# Nanobody edits against a SnoaL-like domain-containing protein

The target is a SnoaL-like domain-containing protein from Alphaproteobacteria: MPSRERVEAFLKEVVEGSHVRAIADFYHDDATMQENLGVPRRGREALMAREQSVLDRIQKMHTHPVQIFLVDGDTVAIRWTFDRIDKDGTVRRLEEVALQQWRGDRIAKEQFFYDTATAWGLVGPDGTVVQS

The starting nanobody, numbered sequentially along its chain: QVQLQESGGGSVQAGGSLTLSCAASGYTSSIYSMGWFRQAPGKENEGVAAIFISGGSTTYADSVKGRFTISRDNAKDTVYLRMNSLKPEDTAIYYCASYVLDKNGNPLGQYWGQGTQVTVSS

Here is the predicted structure of the unmutated complex.
């Protein structure tokens, strides 16, 4: 079971630090990430490489401070908001829930849930995702 | 800080034309996007048109496509909404909005003008 302090350290690394370092320090070597009901990706090294590849293709990922997270035993749920700033200056947003199963003080499985119709939607002049 | 001032509102008969202007001042180099929103009595605020400073791309509500054009003066911090073939249903308060980033690309927020009235009579 993760301590609440350990979970908060994870949140801090994602919000203030490095997504790649968060994977390195907080995930098991055989951890999985799954987008919605898609095929899980497996292995900490592969997850880190994919995350680094995503970050290399953009100008910046801005992670909003976490407003809601829940810890119950080995299960953690987190409400994330990410703004991706592309190299052309375009801002796109993802809002999602991460559902995590921990094993000790590291994450063993993670599934992300989000609306695919609005995922990475263009942020418009009112600060919301533009509806097309 | 960014300040927005709308102008160009007024009354016109159906089928007529108006052009709205939105002048931005303050930290205008930080503006990422500008656009127009409108609110008619008893209706929700709706997006009308937006322009994205990088690349100059534009978006429009379906209800105004082909009739309204958003444009920007590259030398000035001003956007325009040219409204042709106006209908009574276009009657609303029109608001200018902008979304602002810092020089590192971090969001700073959104800013709104005070609005300008457009009235279209049949």
């Amino acid at each position: 079971m993760p301590s609440r302090e350990r979970v908060e350290a994870f949140l801090k690394e994602v919000v203030e630090g490095s997504h790649v370092r968060a994977i390195a320090d907080f995930y098991h070597d055989d951890a999985t990430m799954q987008e919605n009901l898609g095929v899980p990706r497996r292995g900490r090294e592969a997850l880190m490489a994919r995350e680094q590849s995503v970050l290399d293709r953009i100008q910046k990922m801005h992670t909003h401070p976490v407003q809601i997270f829940l810890v119950d035993g080995d299960t953690v749920a987190i409400r994330w908001t990410f703004d991706r700033i592309d190299k052309d200056g375009t801002v796109r947003r993802l809002e999602e829930v991460a559902l995590q199963q921990w094993r000790g003080d590291r994450i063993a499985k993670e599934q992300f849930f989000y609306d695919t119709a609005t995922a990475w939607g263009l942020v418009g002049p009112d600060g919301t995702v533009v509806q097309s | 800080q960014v300040q927005l001032q709308e102008s160009g509102g007024g009354s016109v008969q159906a089928g007529g034309s108006l052009t709205l202007s939105c002048a931005a001042s303050g930290y205008t180099s930080s503006i990422y996007s500008m656009g127009w929103f409108r609110q008619a009595p008893g209706k929700e605020n709706e997006g009308v048109a937006a322009i994205f400073i990088s690349g100059g791309s534009t978006t429009y509500a379906d209800s105004v496509k082909g009739r309204f054009t958003i444009s920007r003066d590259n030398a000035k911090d001003t956007v325009y909404l040219r409204m042709n073939s106006l209908k009574p249903e276009d009657t609303a308060i029109y608001y200018c909005a902008s979304y602002v980033l810092d020089k590192n690309g971090n969001p700073l927020g959104q800013y709104w003008g005070q609005g300008t009235q457009v009235t279209v009579s049949s």

All structures, and the consequences of every edit, come from computational prediction rather than measurement.

## Y32L+G35R

The predicted effect of Y32L+G35R on binding is strongly negative. In CDR1, binder Y32 lies against target T90 and V91 and hydrogen-bonds to the backbone of V91 and V123, while binder G35 grazes target P125. Leucine has no hydroxyl, and arginine may crowd the proline, but the mutant cannot be placed reliably and neither edit can be singled out. The starting sequence remains the working design.

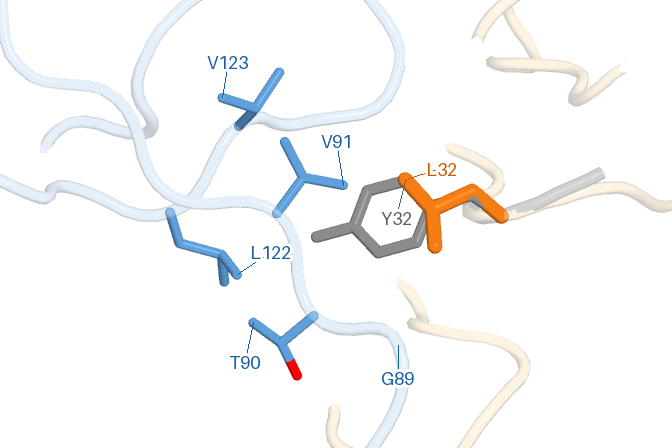
Y32L laid onto the earlier pose near target T90, V91 and V123, with the old side chain gray, the new one orange and target residues blue. Here and below, any dashes link polar atoms that lie close in one sampled model; the text follows the consensus of the predictions, so the two can differ.

## Y99L+N106L

For Y99L+N106L, predicted binding goes down sharply. In CDR3, binder Y99 rests on target V123, P125 and G127, with a backbone-to-backbone hydrogen bond to P125, and binder N106 hydrogen-bonds to target K60. The leucines remove both an aromatic ring and a polar amide, and either loss could matter. No dependable complex emerges, and the pair is dropped.

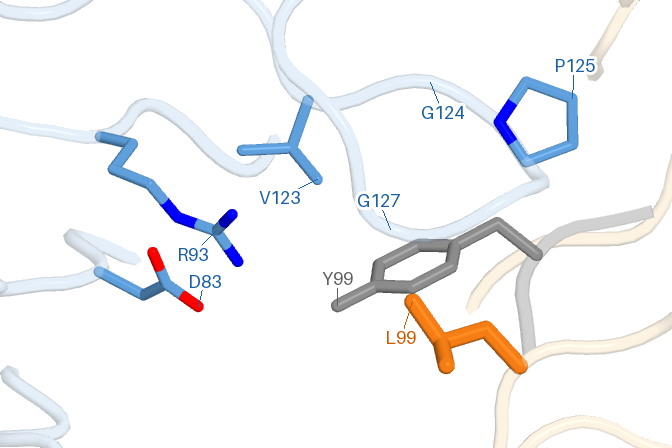
Y99L beside target R93, V123, P125 and G127.

## S54G

If the binder takes on S54G, its predicted engagement with the target is enhanced. Binder S54, in CDR2, hydrogen-bonds to the backbone of target D88, whereas glycine only brushes target D88, G89 and T90. Meanwhile, the hydrogen bond to the target V123 backbone passes from binder Y32 to S33. A smaller, more flexible residue may let the loops settle more comfortably, outweighing the lost serine bond. S54G enters the working design.

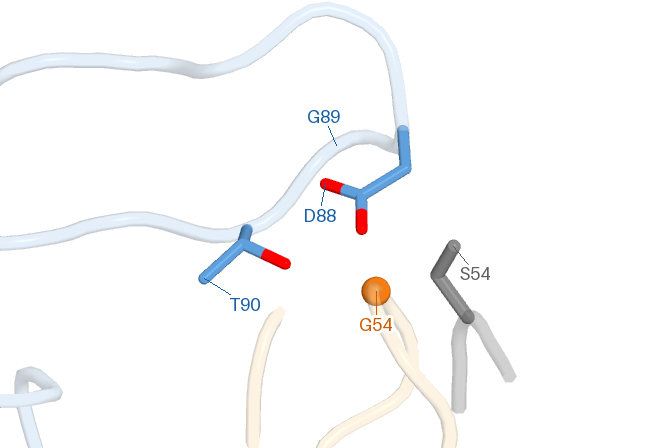
S54G beside target D88, G89 and T90.

## Q110Y

The computed effect of Q110Y is negative. Binder Q110, in CDR3, sits against target D126. Tyrosine keeps that contact, reaches target G127 and hydrogen-bonds to target R93. However, binder Y99, which engages both R93 and G127 in the working design, loses them. The new ring appears to compete with Y99 for the same partners, and glutamine stays.

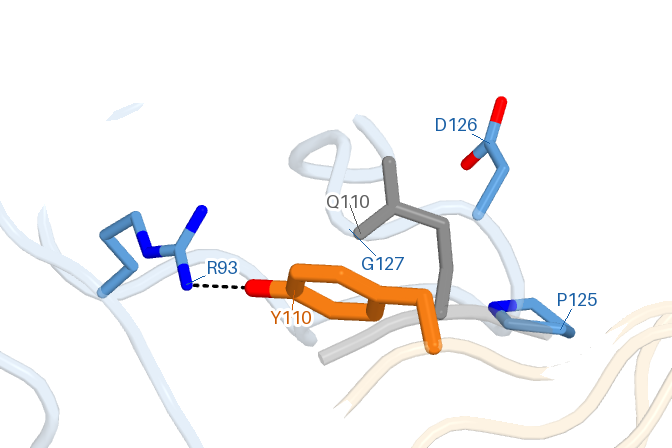
Q110Y beside target R93, D126 and G127.

## G55A+P107L

With G55A+P107L, modelled binding falls steeply. Binder G55 in CDR2 skims target D88 and T90, and binder P107 in CDR3 leans on target H62. Alanine restricts a flexible backbone position, while leucine loosens a rigid one and adds bulk. Either could distort its loop, but without a trustworthy pose the cause remains open. Neither edit is kept.

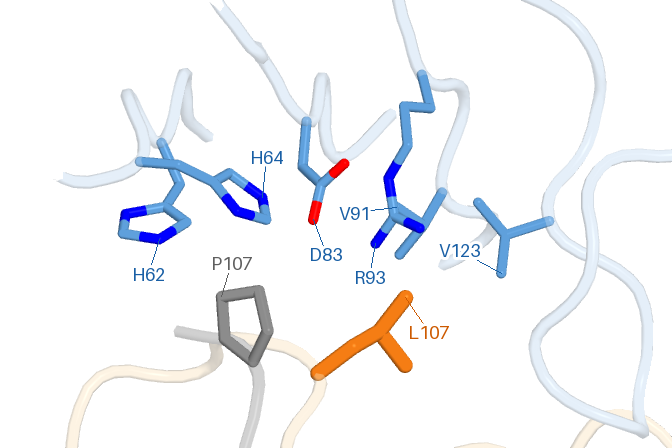
P107L near target H62, H64 and D83.

## F52Y

A binder carrying F52Y is expected to engage the target less well. In CDR2, binder F52 covers target L122, G124 and V130. Tyrosine retains L122 and G124 but loses V130, and its hydroxyl gains no hydrogen bond to the target. This largely nonpolar patch seems to suit the plain ring, so phenylalanine is retained.

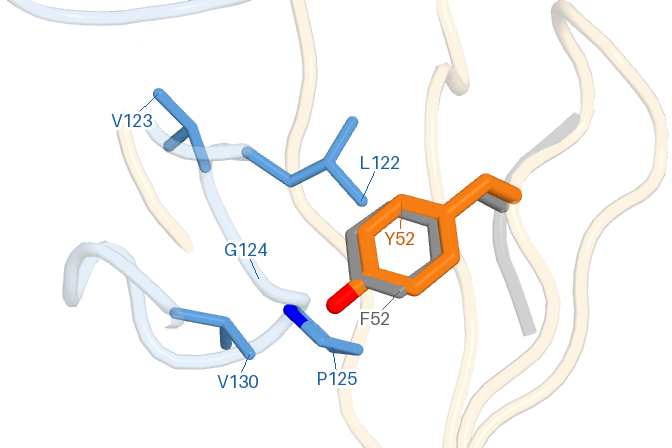
F52Y beside target L122, G124 and V130.

## S33T+L101E

The predicted effect of S33T+L101E is heavily unfavorable. Binder S33 hydrogen-bonds to the target V123 backbone and nestles against target P125, while binder L101 in CDR3 contacts target V91. Threonine adds a methyl group where space may be tight, and glutamate brings charge to a hydrophobic contact. The complex becomes too uncertain to separate these possibilities, and both edits are discarded.

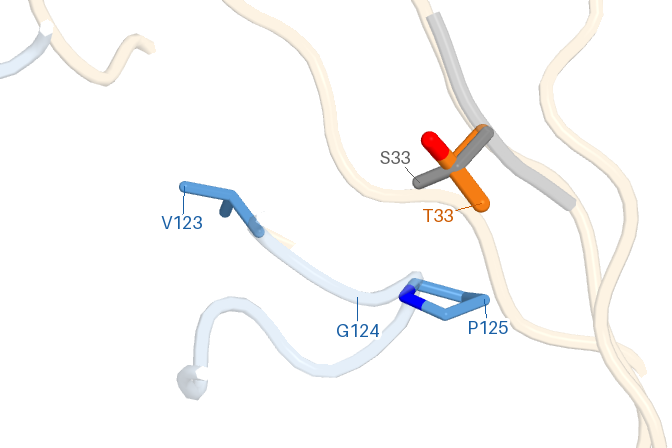
S33T laid onto the earlier pose beside target V123, G124 and P125.

## G105D

For G105D, predicted binding drops greatly. Binder G105, in CDR3, makes only glancing contact with target K60 and I85. Aspartate might in principle pair with the lysine, yet the mutant has no reliable binding arrangement. A carboxylate beside the nonpolar isoleucine may be costly, since it would lose contact with water. The working design is unchanged.

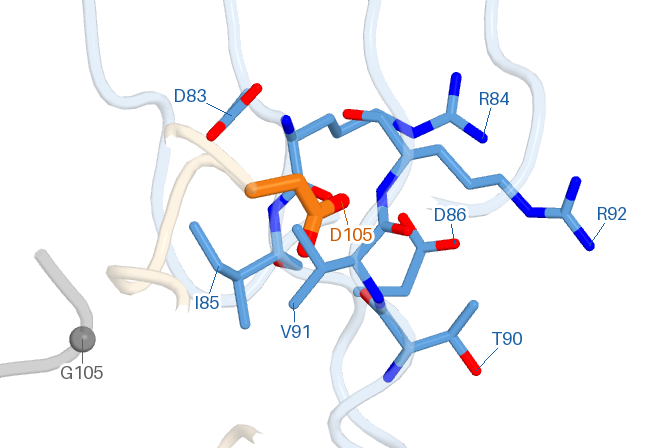
G105D laid onto the earlier pose near target D83, I85 and V91.

## Y99N

If the binder takes on Y99N, its engagement is predicted to be severely impaired. Binder Y99 hydrogen-bonds to target R93 while spanning target V123, P125 and G127. Asparagine is polar, but probably too short to do both, and the mutant finds no convincing pose. This single edit shows that the prediction is sensitive to losing the tyrosine, which stays.

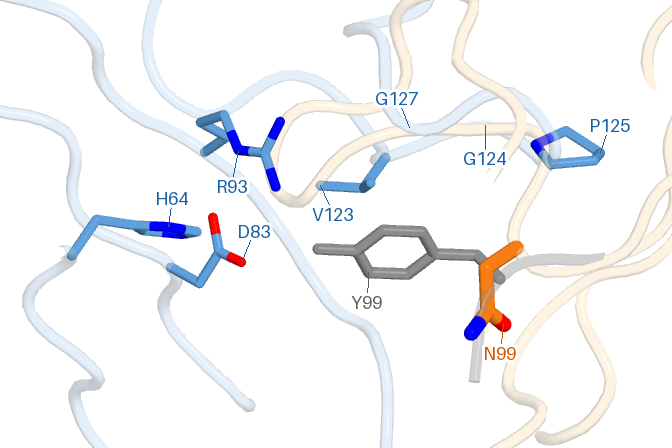
Y99N laid onto the earlier pose near target R93, V123, P125 and G127.

## Q110F

The modelled effect of Q110F is strongly negative. The glutamine against target D126 gives way to a wholly nonpolar ring, and the complex is no longer predicted with confidence. Together with Q110Y, this suggests that an aromatic group fits poorly here, with tyrosine's hydroxyl perhaps softening the penalty. Binder Q110 is kept.

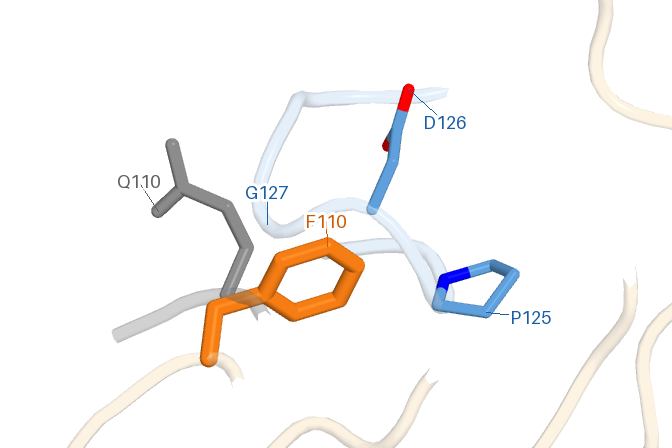
Q110F beside target P125, D126 and G127.

## S30G+Y99R

With S30G+Y99R, computed binding goes far down. Binder S30, in CDR1, has no lasting contact with the target, whereas arginine at binder position 99 removes the ring and brings positive charge toward target R93. Y99R is the likelier cause, although the uncertain pose and paired edits leave an effect of S30G possible. Both are set aside.

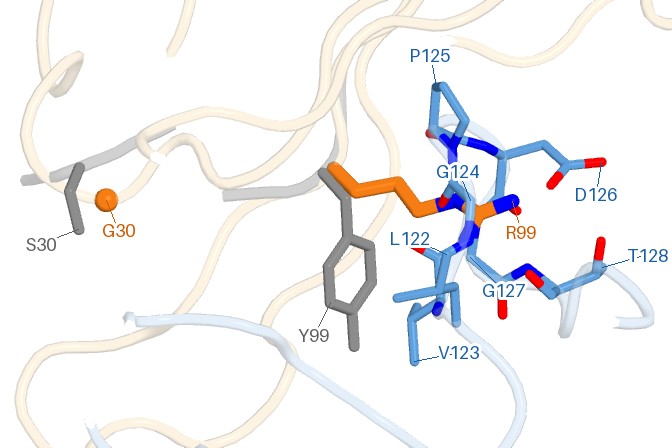
Y99R and S30G laid onto the earlier pose, with target V123, P125, D126 and G127 drawn.

## A97D+P107V

Adopting A97D+P107V is expected to weaken engagement greatly. Binder A97, at the base of CDR3, fits against target P125, where aspartate would probably bury a charge. Valine replaces the binder proline that meets target H62 and may help shape the loop. No credible pose remains, and the pair is rejected. Like P107L, P107V has a companion edit, so its own cost is unknown.

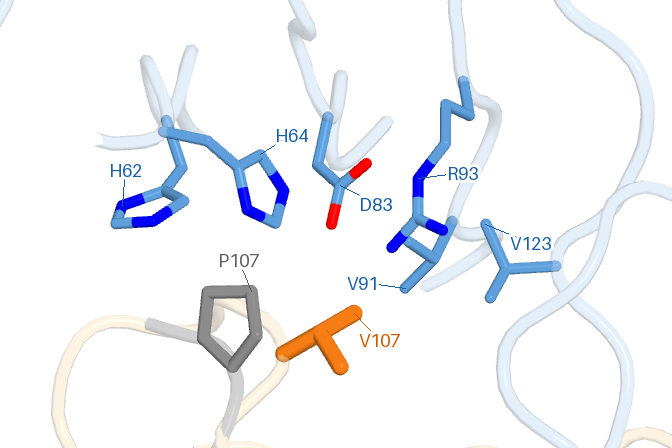
P107V laid onto the earlier pose near target H62, H64 and D83.

## Y32F+Y99F

The predicted effect of Y32F+Y99F is markedly negative, although only hydroxyl groups are removed. In the working design, binder Y32 contacts target T90, V91 and V123 and hydrogen-bonds to the V91 backbone, while binder Y99 hydrogen-bonds to target R93. The mutant cannot be positioned with confidence, which suggests that at least one hydroxyl matters in this setting. Both tyrosines stay.

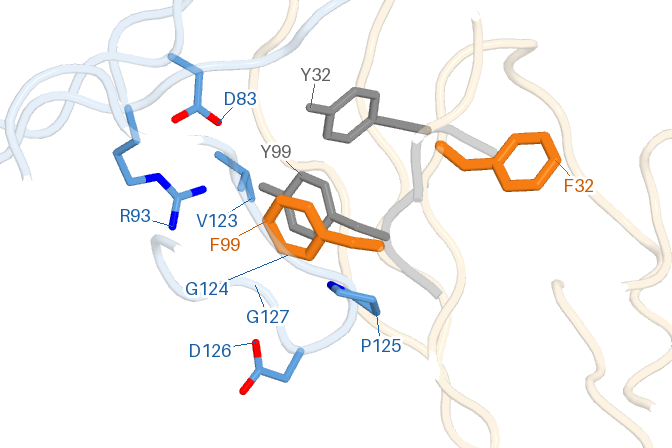
Y99F and Y32F laid onto the earlier pose, with target D83, R93, V123 and P125 drawn.

## M34T+G105L

For M34T+G105L, predicted binding goes up. Binder position 34 in CDR1 only grazes target P125 as either residue. Leucine at binder position 105, however, settles against target Q59, K60 and I85, and the backbone of binder N104 gains a hydrogen bond to K60. Binder Y32 and S33 lose their hold on target V123.

Unlike aspartate, leucine suits the isoleucine and the hydrocarbon stretches of glutamine and lysine. That is a plausible source of the gain, but M34T may also contribute. Both edits join the working design.

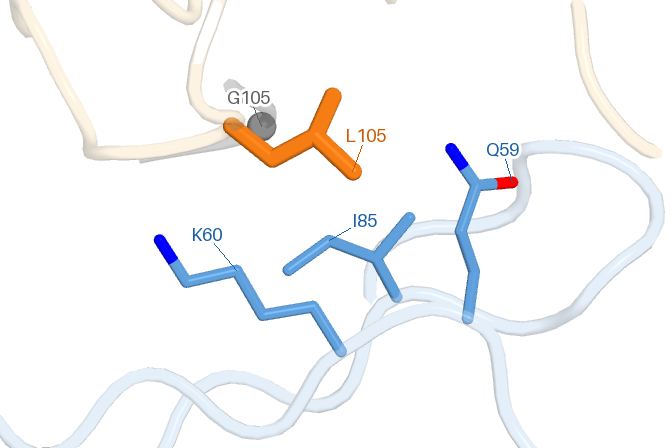
G105L beside target Q59, K60 and I85.

## L101F

If the binder takes on L101F, its modelled engagement is impaired. Binder L101 now only lightly meets target I85 and V91, and phenylalanine presses more fully against both. Binder S33 regains its bond to the target V123 backbone, but binder N106 loses contact with target H62. The larger ring may shift CDR3 in these surroundings, though the contacts do not clearly explain the decline. Leucine stays.

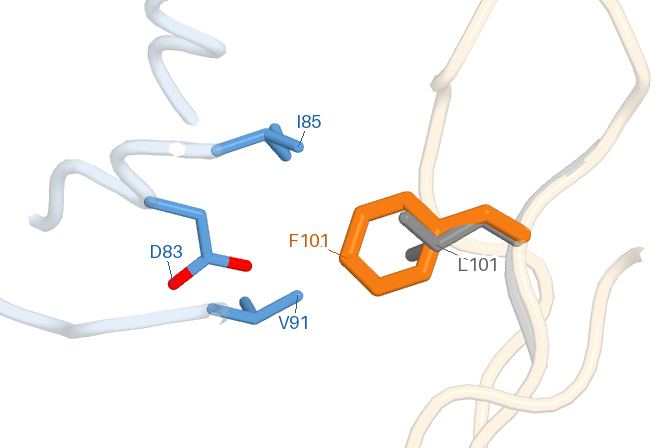
L101F beside target D83, I85 and V91.

## Y32A

The computed effect of Y32A is positive. By this stage, binder Y32 lies against target G89 and V91 without its earlier hydrogen bonds, and alanine keeps only the V91 contact. Elsewhere, binder S33 recovers its bond to the target V123 backbone, binder L101 closes onto target V91, and binder P107 reaches target D83.

Removing the ring may let these neighbors seat more closely. This does not conflict with Y32L or Y32F, which retain more bulk and come with other edits in earlier backgrounds. Y32A is carried forward.

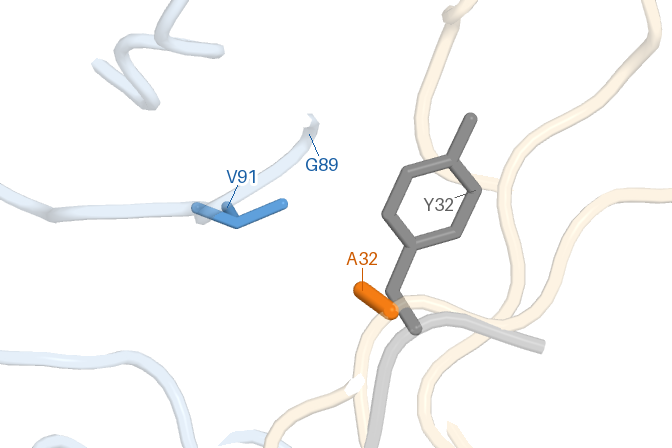
Y32A beside target G89 and V91.

## L101F with A32 in place

For L101F in this background, predicted binding stays about level. Leucine and phenylalanine both contact target V91. Binder S33, F52 and I53 gain contacts with target G124, V123 and V91, respectively, but binder Y99 loses a hydrogen bond to target D83, and binder L105 leaves target Q59 and K60. These changes seem to cancel. The smaller residue at binder position 32 may make the ring easier to accommodate, but with no gain, leucine is retained.

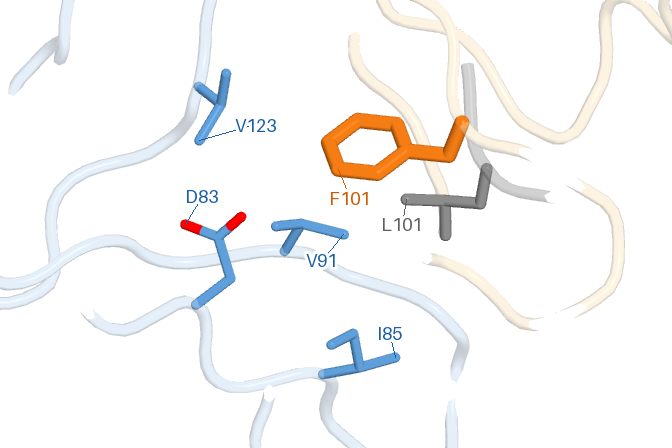
L101F beside target D83, I85, V91 and V123.

## The resulting design

The best design carries Y32A+M34T+S54G+G105L: QVQLQESGGGSVQAGGSLTLSCAASGYTSSIASTGWFRQAPGKENEGVAAIFIGGGSTTYADSVKGRFTISRDNAKDTVYLRMNSLKPEDTAIYYCASYVLDKNLNPLGQYWGQGTQVTVSS

It is predicted to bind far better than the starting nanobody, although confidence in its modelled interface is only moderate.

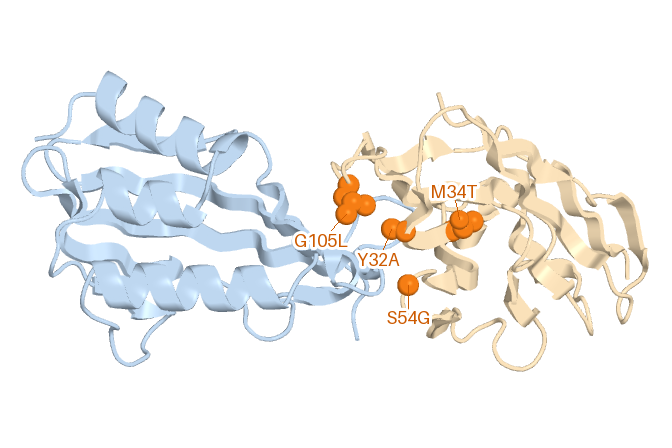
The whole final complex, with the target pale blue, the binder pale orange and the side chains that differ from the start as orange spheres.

## What the predictions favor

The interface centers on the target segment from L122 to G127. Binder S33, F37, A50, A97 and Y99 surround target P125, while binder F37, Q110 and W112 meet target D126. The predictions favor tyrosine at binder position 99, where it combines ring packing with hydrogen bonds to target D83 and R93. They prefer phenylalanine to tyrosine at binder position 52, against target L122 and V130, and glutamine to either aromatic at position 110.

Along the target strands, the favored binder has alanine at 32 and leucine at 101 against target V91, with glycine at 54. Binder L105, accepted together with T34, offers a nonpolar side chain to target Q59 and K60, while binder N106 hydrogen-bonds to K60 and binder P107 rests on target H62 and D83.

The clearest binder edits to avoid are aspartate at 105, asparagine at 99 and phenylalanine at 110. Charge at 35, 97 or 101 and replacement of S33, G55, N106 or P107 are also suspect, though the evidence comes only from paired edits. Extra bulk at 101 brings no predicted benefit. Overall, the predictions favor side chains that leave their neighbors room to fit, even at the cost of a contact of their own.